Nanobody mutations against UPF0342 protein YheA

Target, YheA: MAVNFYDVAYDLENALRGSEEFTRLKNLYDEVNADESAKRMFENFRDVQLRLQQKQMAGEEITQEEVTQAQKTVALVQQHEKISQLMEAEQRMSMLIGELNKIIMKPLEELYGSVEG

Starting nanobody, numbered sequentially like the target: QVQLVESGGGLVQPGRSLRLSCAASGYDIVLSELAWYRQAPGKQRELVASINPFNYTNYADSVKGRFTISRDNGKNTVYLQMNSLKPEDTAVYYCNVDYGAYWGQGTQVTVSS

Structure prediction before any mutation:
């Protein structure tokens, strides 16, 4: 019987949804979004982060005012325990996804060499 | 024109220390996730350490307790302090910004008696 890639992919999705890493991330995300003040603070941090990243990737220099705003945003978020825990959980999830991607890409890396050689 | 320039690599004896630096230009790291990866000959590039904008860190099991990642946003620089070096730490070390968005050219670390 041939393996259906999509059936296996959905099994992986289900495993991820049940993982300790995703469960913790979801619980912290829900906690932050249930607190209106925390939600606004987290959304503002993320908006500033995305805007600065996109601007710099487009080759634009960011202003001192933008750097100062970013520093203030970091200082506020660092004082908030649940947002800090959410950010830590996001980092762990990103590492897990990275490891899964390495497994998926292994056949291609073996064929072409690592780092798209 | 983003550049990440690693420095501080070299040849050292087992048990010694090195401090790697990665200076960014053309990109301000204030809100970035930063990481060090390494790649030994014939092996896949592996994560060594990461640090988020709030100074939360993660380490590969093989380096926990020996390596310390840190950042200095004012100097736009990320560091890797490598203590108690072992021959198995021999690799090219790469600095990374924002989950693979930018990579340095690498600096060689060789631990050999």
């Amino acid at each position: 019987m041939a393996v259906n890639f999509y059936d296996v992919a959905y099994d992986l999705e289900n495993a991820l949804r049940g993982s300790e890493e995703f469960t913790r991330l979801k619980n912290l995300y829900d906690e932050v979004n249930a607190d209106e003040s925390a939600k606004r603070m987290f959304e503002n941090f993320r908006d500033v982060q995305l805007r600065l990243q996109q601007k710099q990737m487009a080759g634009e220099e960011i202003t001192q005012e933008e750097v100062t705003q970013a520093q203030k945003t970091v200082a506020l978020v660092q004082q908030h325990e649940k947002i800090s825990q959410l950010m830590e959980a996001e980092q762990r999830m990103s590492m897990l996804i990275g490891e899964l991607n390495k497994i998926i890409m292994k056949p291609l890396e073996e064929l072409y060499g690592s780092v798209e050689g | 024109q983003v550049q990440l320039v690693e420095s501080g690599g070299g040849l050292v004896q087992p048990g010694r220390s090195l401090r790697l630096s990665c200076a960014a230009s053309g990109y301000d790291i204030v809100l970035s996730e930063l990481a060090w990866y390494r790649q030994a000959p014939g092996k896949q590039r592996e994560l060594v350490a990461s640090i988020n904008p709030f100074n939360y860190t993660n380490y590969a099991d093989s380096v926990k307790g020996r390596f310390t990642i840190s950042r200095d946003n004012g100097k736009n620089t990320v560091y890797l302090q490598m203590n108690s070096l072992k021959p198995e730490d021999t690799a090219v070390y790469y600095c990374n910004v924002d989950y693979g968005a930018y990579w340095g050219q690498g600096t060689q670390v060789t631990v050999s008696s």

All complex structures were predicted, and effects on binding were judged from those models rather than measured.

Step 1. The starting nanobody, the first baseline, received p.Asp98Ser in CDR3, where Asp98 only grazed target Gln53. Bearing this substitution, the binder was predicted to bind far less strongly, and the baseline stayed. No reliable pose emerged. So slight a contact did not explain the loss; the aspartate may have supported the loop's shape.

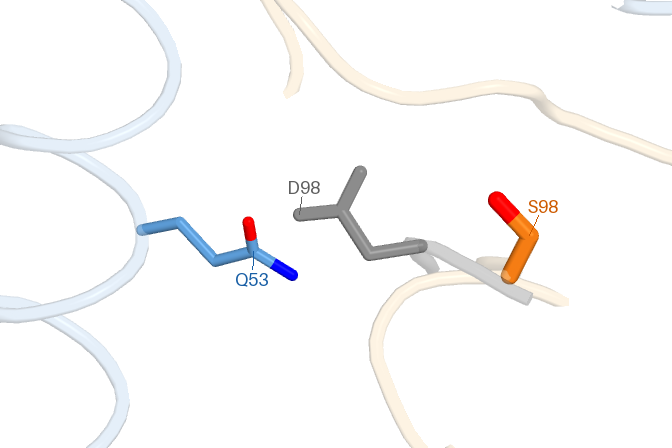
Position 98 in p.Asp98Ser beside target Gln53, with the old side chain gray, the new one orange and target residues blue. These views use one predicted model apiece and draw its polar contacts as dashes; only those that persist from model to model count as bonds in the text.

Step 2. p.Asp28Thr replaced a CDR1 residue that lay against target Ile62 and hydrogen-bonded through its backbone to target Gln56. Versus the baseline, the variant was predicted to be the weaker binder and was dropped. Its placement was uncertain, leaving no contacts to interpret.

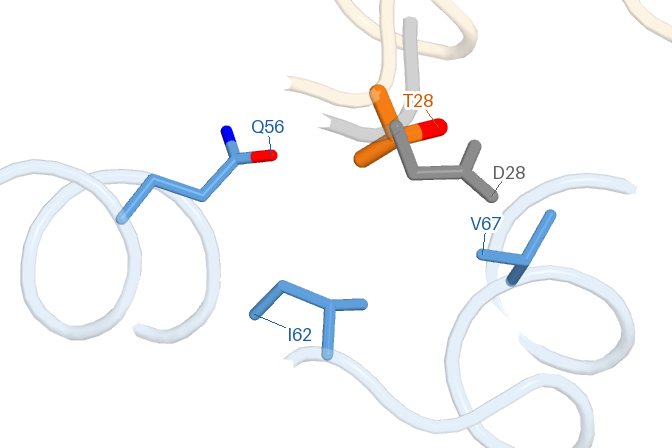
p.Asp28Thr with target Gln56, Ile62 and Val67.

Step 3. p.Leu31Ile changed a CDR1 leucine that nestled among target Phe45, Val48, Gln49 and Ala70, with a backbone hydrogen bond to Gln49. In the model, the mutation disfavored complex formation, so leucine stayed. Isoleucine touched only target Gln49 and Leu52 and lost the bond. Branching closer to the backbone probably suited this largely nonpolar patch less well.

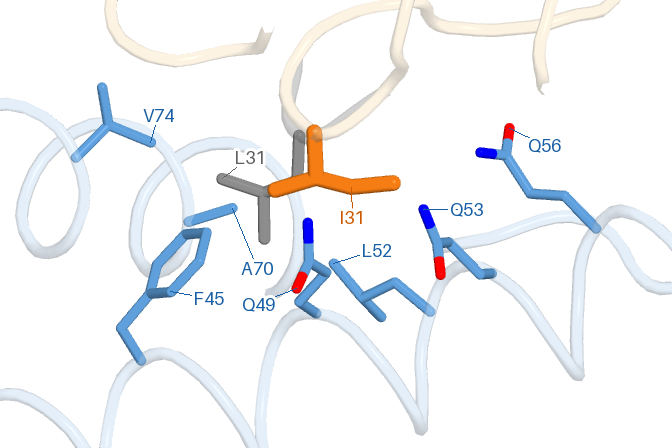
p.Leu31Ile with target Phe45, Gln49, Leu52 and Ala70.

Step 4. p.Ile51Val shortened a CDR2 residue in marginal contact with target Gln91. With this mutation, the complex was expected to be about as stable as before, and the baseline was unchanged. Valine was equally peripheral, so the missing carbon apparently mattered little.

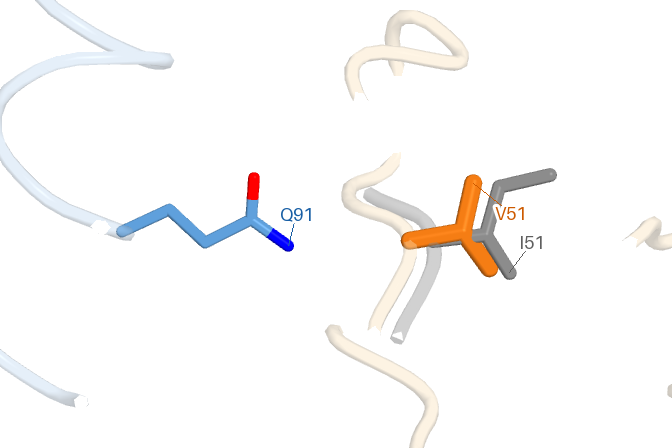
p.Ile51Val near target Gln91.

Step 5. p.Ile51Leu+p.Phe54Met altered two CDR2 residues: Ile51, which brushed target Gln91, and Phe54, which rested on target Phe45, Val74, Val77, Gln78 and Met87. With both in place, the binder was predicted to roughly match the baseline, which was retained. Both positions kept their partners, although binder Tyr99 left target Ser94. Flexible, nonpolar methionine seemed able to stand in for the ring.

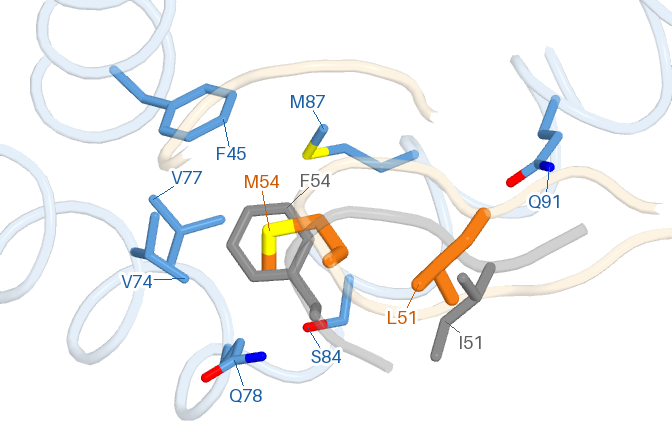
p.Ile51Leu+p.Phe54Met with target Phe45, Val74, Val77, Met87 and Gln91.

Step 6. p.Phe54Leu+p.Tyr99Asp replaced that same phenylalanine and the CDR3 tyrosine lying against target Ser94. Taken together, the mutations were predicted to favor binding, and the variant became the baseline. Leu54 contacted target Val77, Gln78, Ser84 and Met87, binder Pro53 reached target Phe45, and Asp99 had no steady partner. The smaller leucine may have let CDR2 settle better, but this step could not apportion the credit.

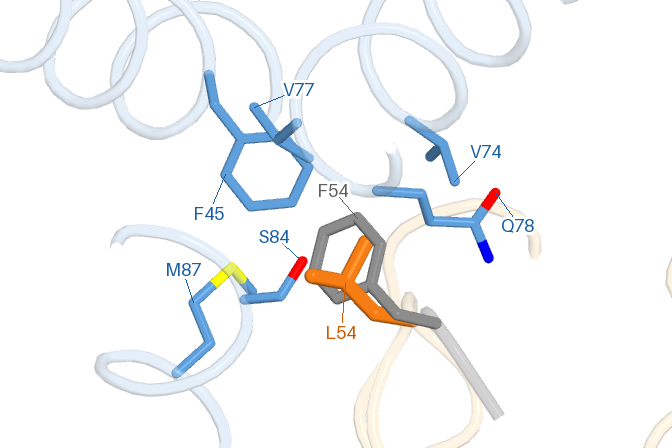
p.Phe54Leu with target Phe45, Val77, Gln78, Ser84 and Met87.

Step 7. p.Asn55Lys changed a CDR2 residue that only skimmed target Gln78. Bearing the lysine, the binder was expected to bind much less strongly and was set aside. The complex could not be modelled with confidence. The contacts offered no explanation, though asparagine often supports tight turns and may have done so here.

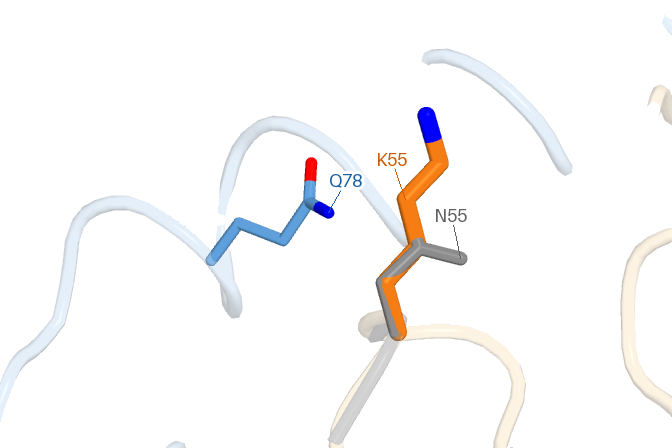
p.Asn55Lys laid onto the earlier design's pose, beside target Gln78.

Step 8. p.Asp28Thr was applied to the baseline carrying Leu54 and Asp99, where Asp28 still touched target Ile62 and bonded to target Gln56. Versus that baseline, the variant was predicted to be the stronger binder and replaced it. Thr28 kept the backbone bond and met target Leu52 and Val67, nonpolar neighbors that plausibly suited its methyl group. Binder Asn52 also gained a hydrogen bond to the backbone of target Met87. Given step 2, the benefit apparently depended on the rest of the binder.

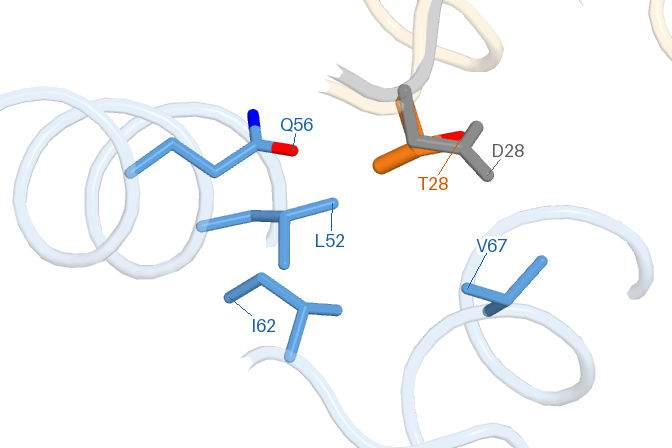
p.Asp28Thr with target Leu52, Gln56, Ile62 and Val67.

Step 9. p.Asn52Thr+p.Tyr102Leu replaced CDR2 Asn52, which bonded to target Met87 and lay against target Gln91, and CDR3 Tyr102, which grazed target Gln56 and Met57. The pair was predicted to strongly disfavor complex formation and was discarded. Thr52 kept only the Gln91 contact, Leu102 had no steady partner, and binder Ser50 lost its hydrogen bond to target Gln91. Disturbed polar contacts were a possible cause, but neither mutation was tested alone.

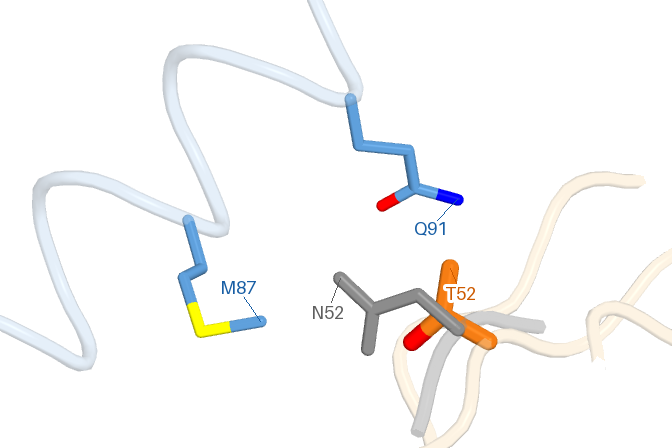
p.Asn52Thr with target Met87 and Gln91.

Step 10. p.Ser32Lys lengthened a CDR1 residue that had no consistent target contact. With this mutation, the complex was expected to be less stable, so serine stayed. Lysine only brushed target Gln53 and Gln56, while binder Thr28 moved from target Leu52 and Val67 to Ile62. The long, charged side chain may have nudged the loop without finding a partner.

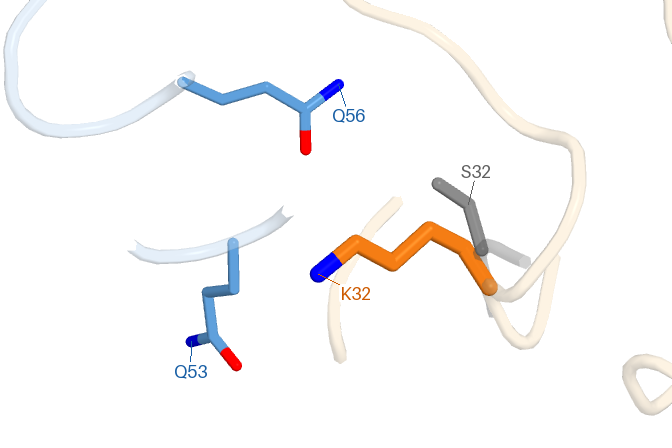
p.Ser32Lys with target Gln53 and Gln56.

Step 11. p.Asn52Thr+p.Pro53Val changed adjacent CDR2 residues, Asn52 at target Met87 and Gln91, and Pro53 at target Phe45. With both in place, the binder was predicted to fall far short of the baseline, which stood. Val53 added target Val74, but the hydrogen bonds from binder positions 52 and 50 were lost, as in step 9. That repetition cast suspicion on Thr52, although losing proline's rigidity could also have mattered.

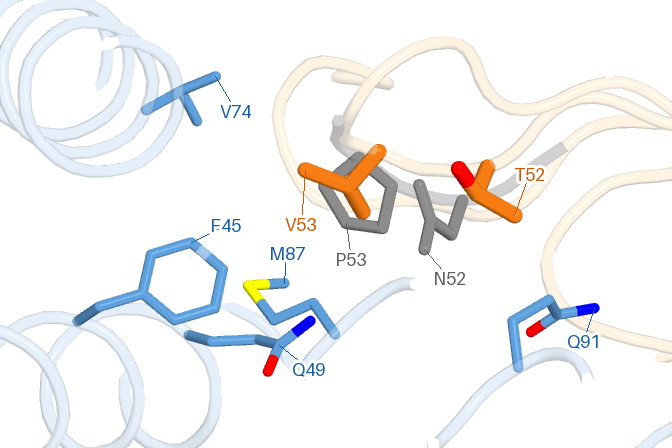
p.Asn52Thr+p.Pro53Val with target Phe45, Val74, Met87 and Gln91.

Step 12. p.Leu31Arg+p.Ile51Gly replaced Leu31, then set among target Phe45, Val48, Gln49, Leu52 and Ala70, and Ile51, at the fringe of target Gln91. Taken together, they were predicted to disfavor binding heavily and were not kept. No dependable pose was found. Either a charge in the nonpolar patch or a glycine loosening the base of CDR2 could have been responsible.

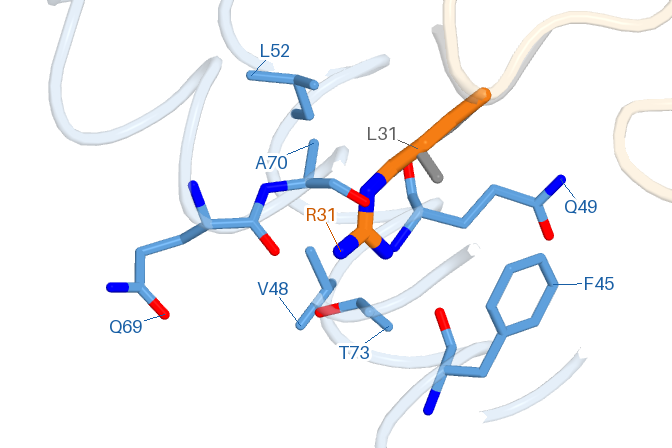
p.Leu31Arg laid onto the earlier design's pose, with target Phe45, Val48, Gln49, Leu52 and Ala70.

Step 13. p.Leu31Ala+p.Ile51Val shortened the same two residues, one enclosed by the target's Phe45 patch and the other barely reaching target Gln91. Bearing both, the binder was predicted to bind far less strongly, and the baseline remained. Ala31 retained only the backbone bond to target Gln49, and the binder shifted position. Since Val51 had been neutral in step 4, the lost leucine packing was the likelier cause.

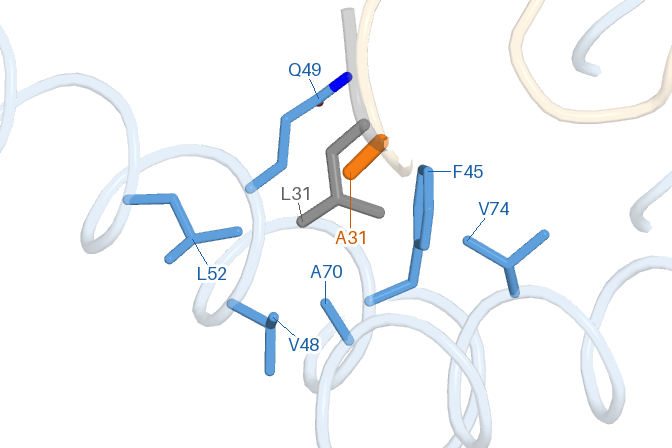
p.Leu31Ala with target Phe45, Val48, Gln49, Leu52 and Ala70.

Step 14. p.Glu33Ser changed a CDR1 glutamate that by then touched target Gln91 only lightly. Versus the baseline, the variant was predicted to be about as good a binder and was not adopted. Ser33 had no steady contact. Binder Gln44 gained hydrogen bonds to target Lys102 and Glu109, perhaps offsetting losses at binder Thr28 and Asn52.

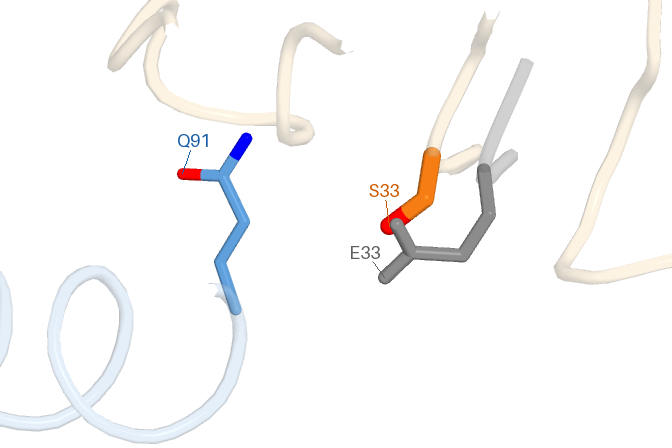
p.Glu33Ser near target Gln91.

Step 15. p.Leu54Phe restored the original CDR2 residue where leucine contacted target Phe45, Val77, Gln78, Ser84 and Met87. In the model, this strongly disfavored complex formation, so Leu54 stayed. The pose became uncertain. Phenylalanine had fitted the starting design, so its bulk was presumably a problem only in the background containing Thr28 and Asp99.

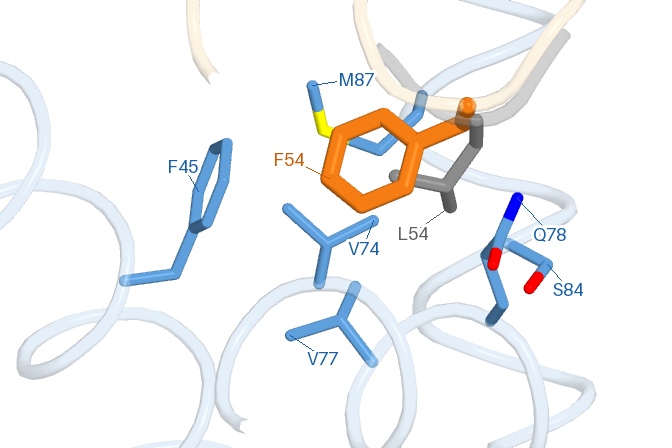
p.Leu54Phe with target Phe45, Val77, Gln78, Ser84 and Met87.

Step 16. p.Asn58Ile replaced a CDR2 asparagine that lay against target Gln91 and Met95 and hydrogen-bonded to the Gln91 backbone. With this mutation, the complex was expected to be more stable, and the variant became the baseline. Ile58 gave up the bond but packed against target Gln91, Arg92 and Met95, while binder Gly42 gained a backbone bond with target Glu116. Isoleucine probably suited the methionine and the aliphatic stems of its neighbors.

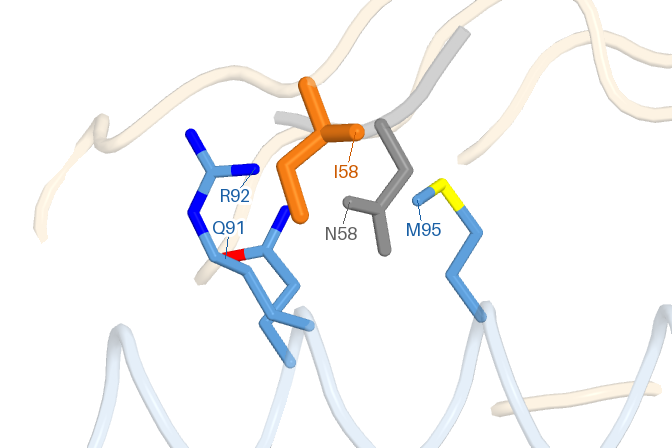
p.Asn58Ile with target Gln91, Arg92 and Met95.

Step 17. p.Tyr27Trp+p.Ile58Thr changed CDR1 Tyr27, which rested on target Gln56, and Ile58, at target Gln91, Arg92 and Met95. With both in place, the binder was predicted to underperform the baseline and was dropped. Trp27 additionally reached target Gln53 and Met57, but Thr58 lost target Arg92, and binder Gly42 lost its bond. Reduced nonpolar packing at position 58 was a plausible cause, though the tryptophan could not be excluded.

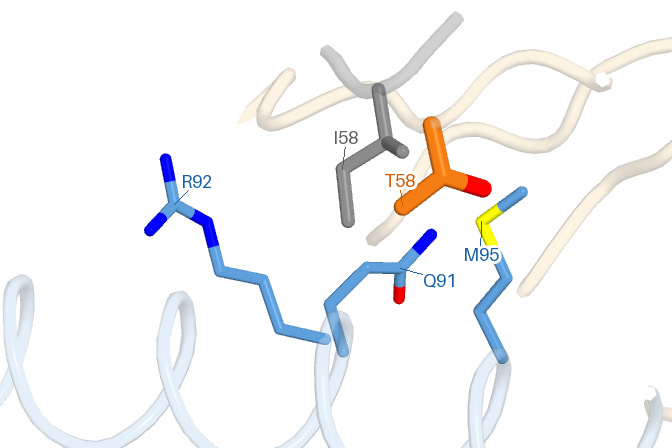
p.Ile58Thr with target Gln91, Arg92 and Met95.

Step 18. p.Glu33Asn altered the CDR1 glutamate, which was again lying against target Gln91. Taken on its own, the mutation was predicted to be roughly binding-neutral, and the baseline was kept. Asn33 made no lasting contact, suggesting, as serine had, that this position contributed little.

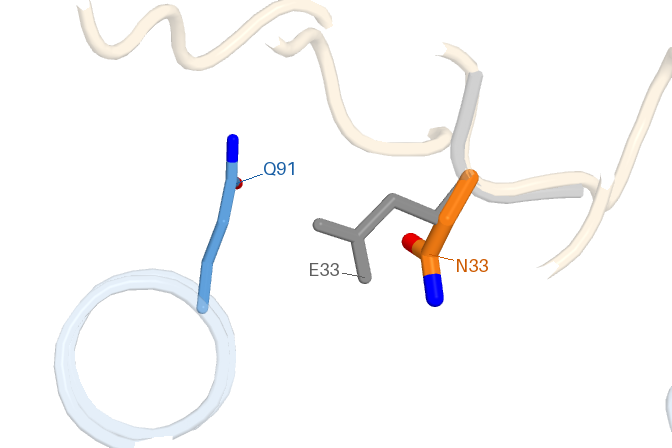
p.Glu33Asn near target Gln91.

Step 19. p.Pro53Phe replaced the CDR2 proline that touched target Phe45 and Met87. Bearing this substitution, the binder was predicted to bind much less strongly, so proline stayed. Phe53 had the same partners, but binder Ser50 lost its backbone bond to target Gln91, and binder Gln44 left target Val115. Proline's compact, rigid ring probably helped hold the loop in shape.

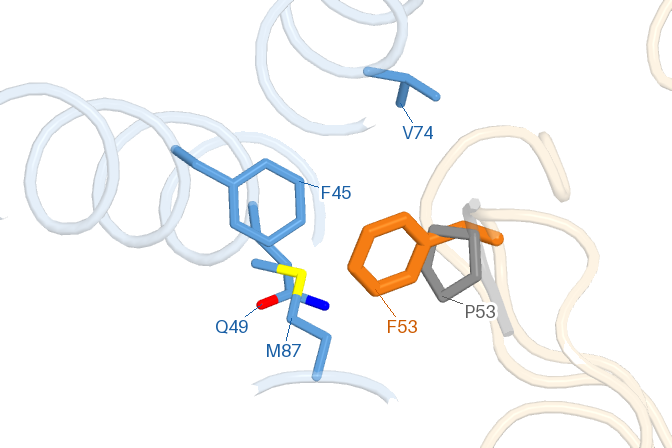
p.Pro53Phe with target Phe45, Gln49, Val74 and Met87.

The best design was that of step 16, carrying p.Asp28Thr+p.Phe54Leu+p.Asn58Ile+p.Tyr99Asp. It had a confidently modelled interface and was predicted to bind far better than the starting nanobody.

Final nanobody: QVQLVESGGGLVQPGRSLRLSCAASGYTIVLSELAWYRQAPGKQRELVASINPLNYTIYADSVKGRFTISRDNGKNTVYLQMNSLKPEDTAVYYCNVDDGAYWGQGTQVTVSS

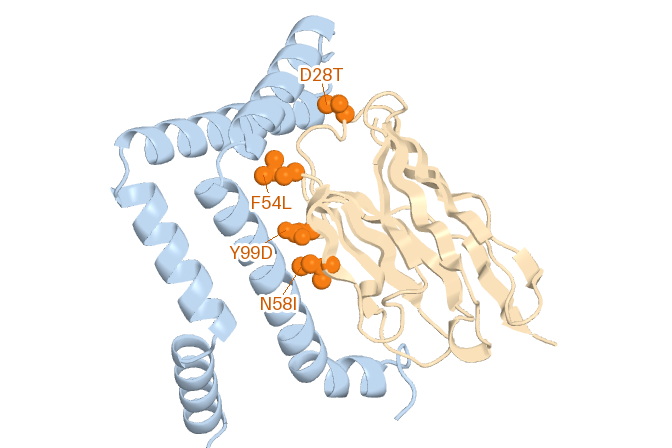
The whole final complex, with the target pale blue, the binder pale orange and side chains differing from the start shown as orange spheres.

Against YheA, the predictions favored medium-sized nonpolar side chains on the target's helices: binder Leu31 at target Phe45, Val48, Leu52 and Ala70; binder Pro53 and Leu54 around target Phe45, Val77 and Met87; and binder Ile58 at target Arg92 and Met95. The best model also had polar binder Ser50 and Asn52 hydrogen-bonding to target Gln91, and binder framework residues Gly42, Gln44 and Arg45 engaging the target from Lys102 to Glu116. Threonine was favored at binder position 28 only once Leu54 and Asp99 were present, while positions 33 and 51 tolerated modest changes.

The predictions argued against replacing binder Leu31, against phenylalanine at 53 or, in the later background, at 54, and against lysine at 32 or 55. Both variants with Thr52 also fared badly. Binder Asn55 and Asp98 appeared worth keeping even though they hardly touched the target.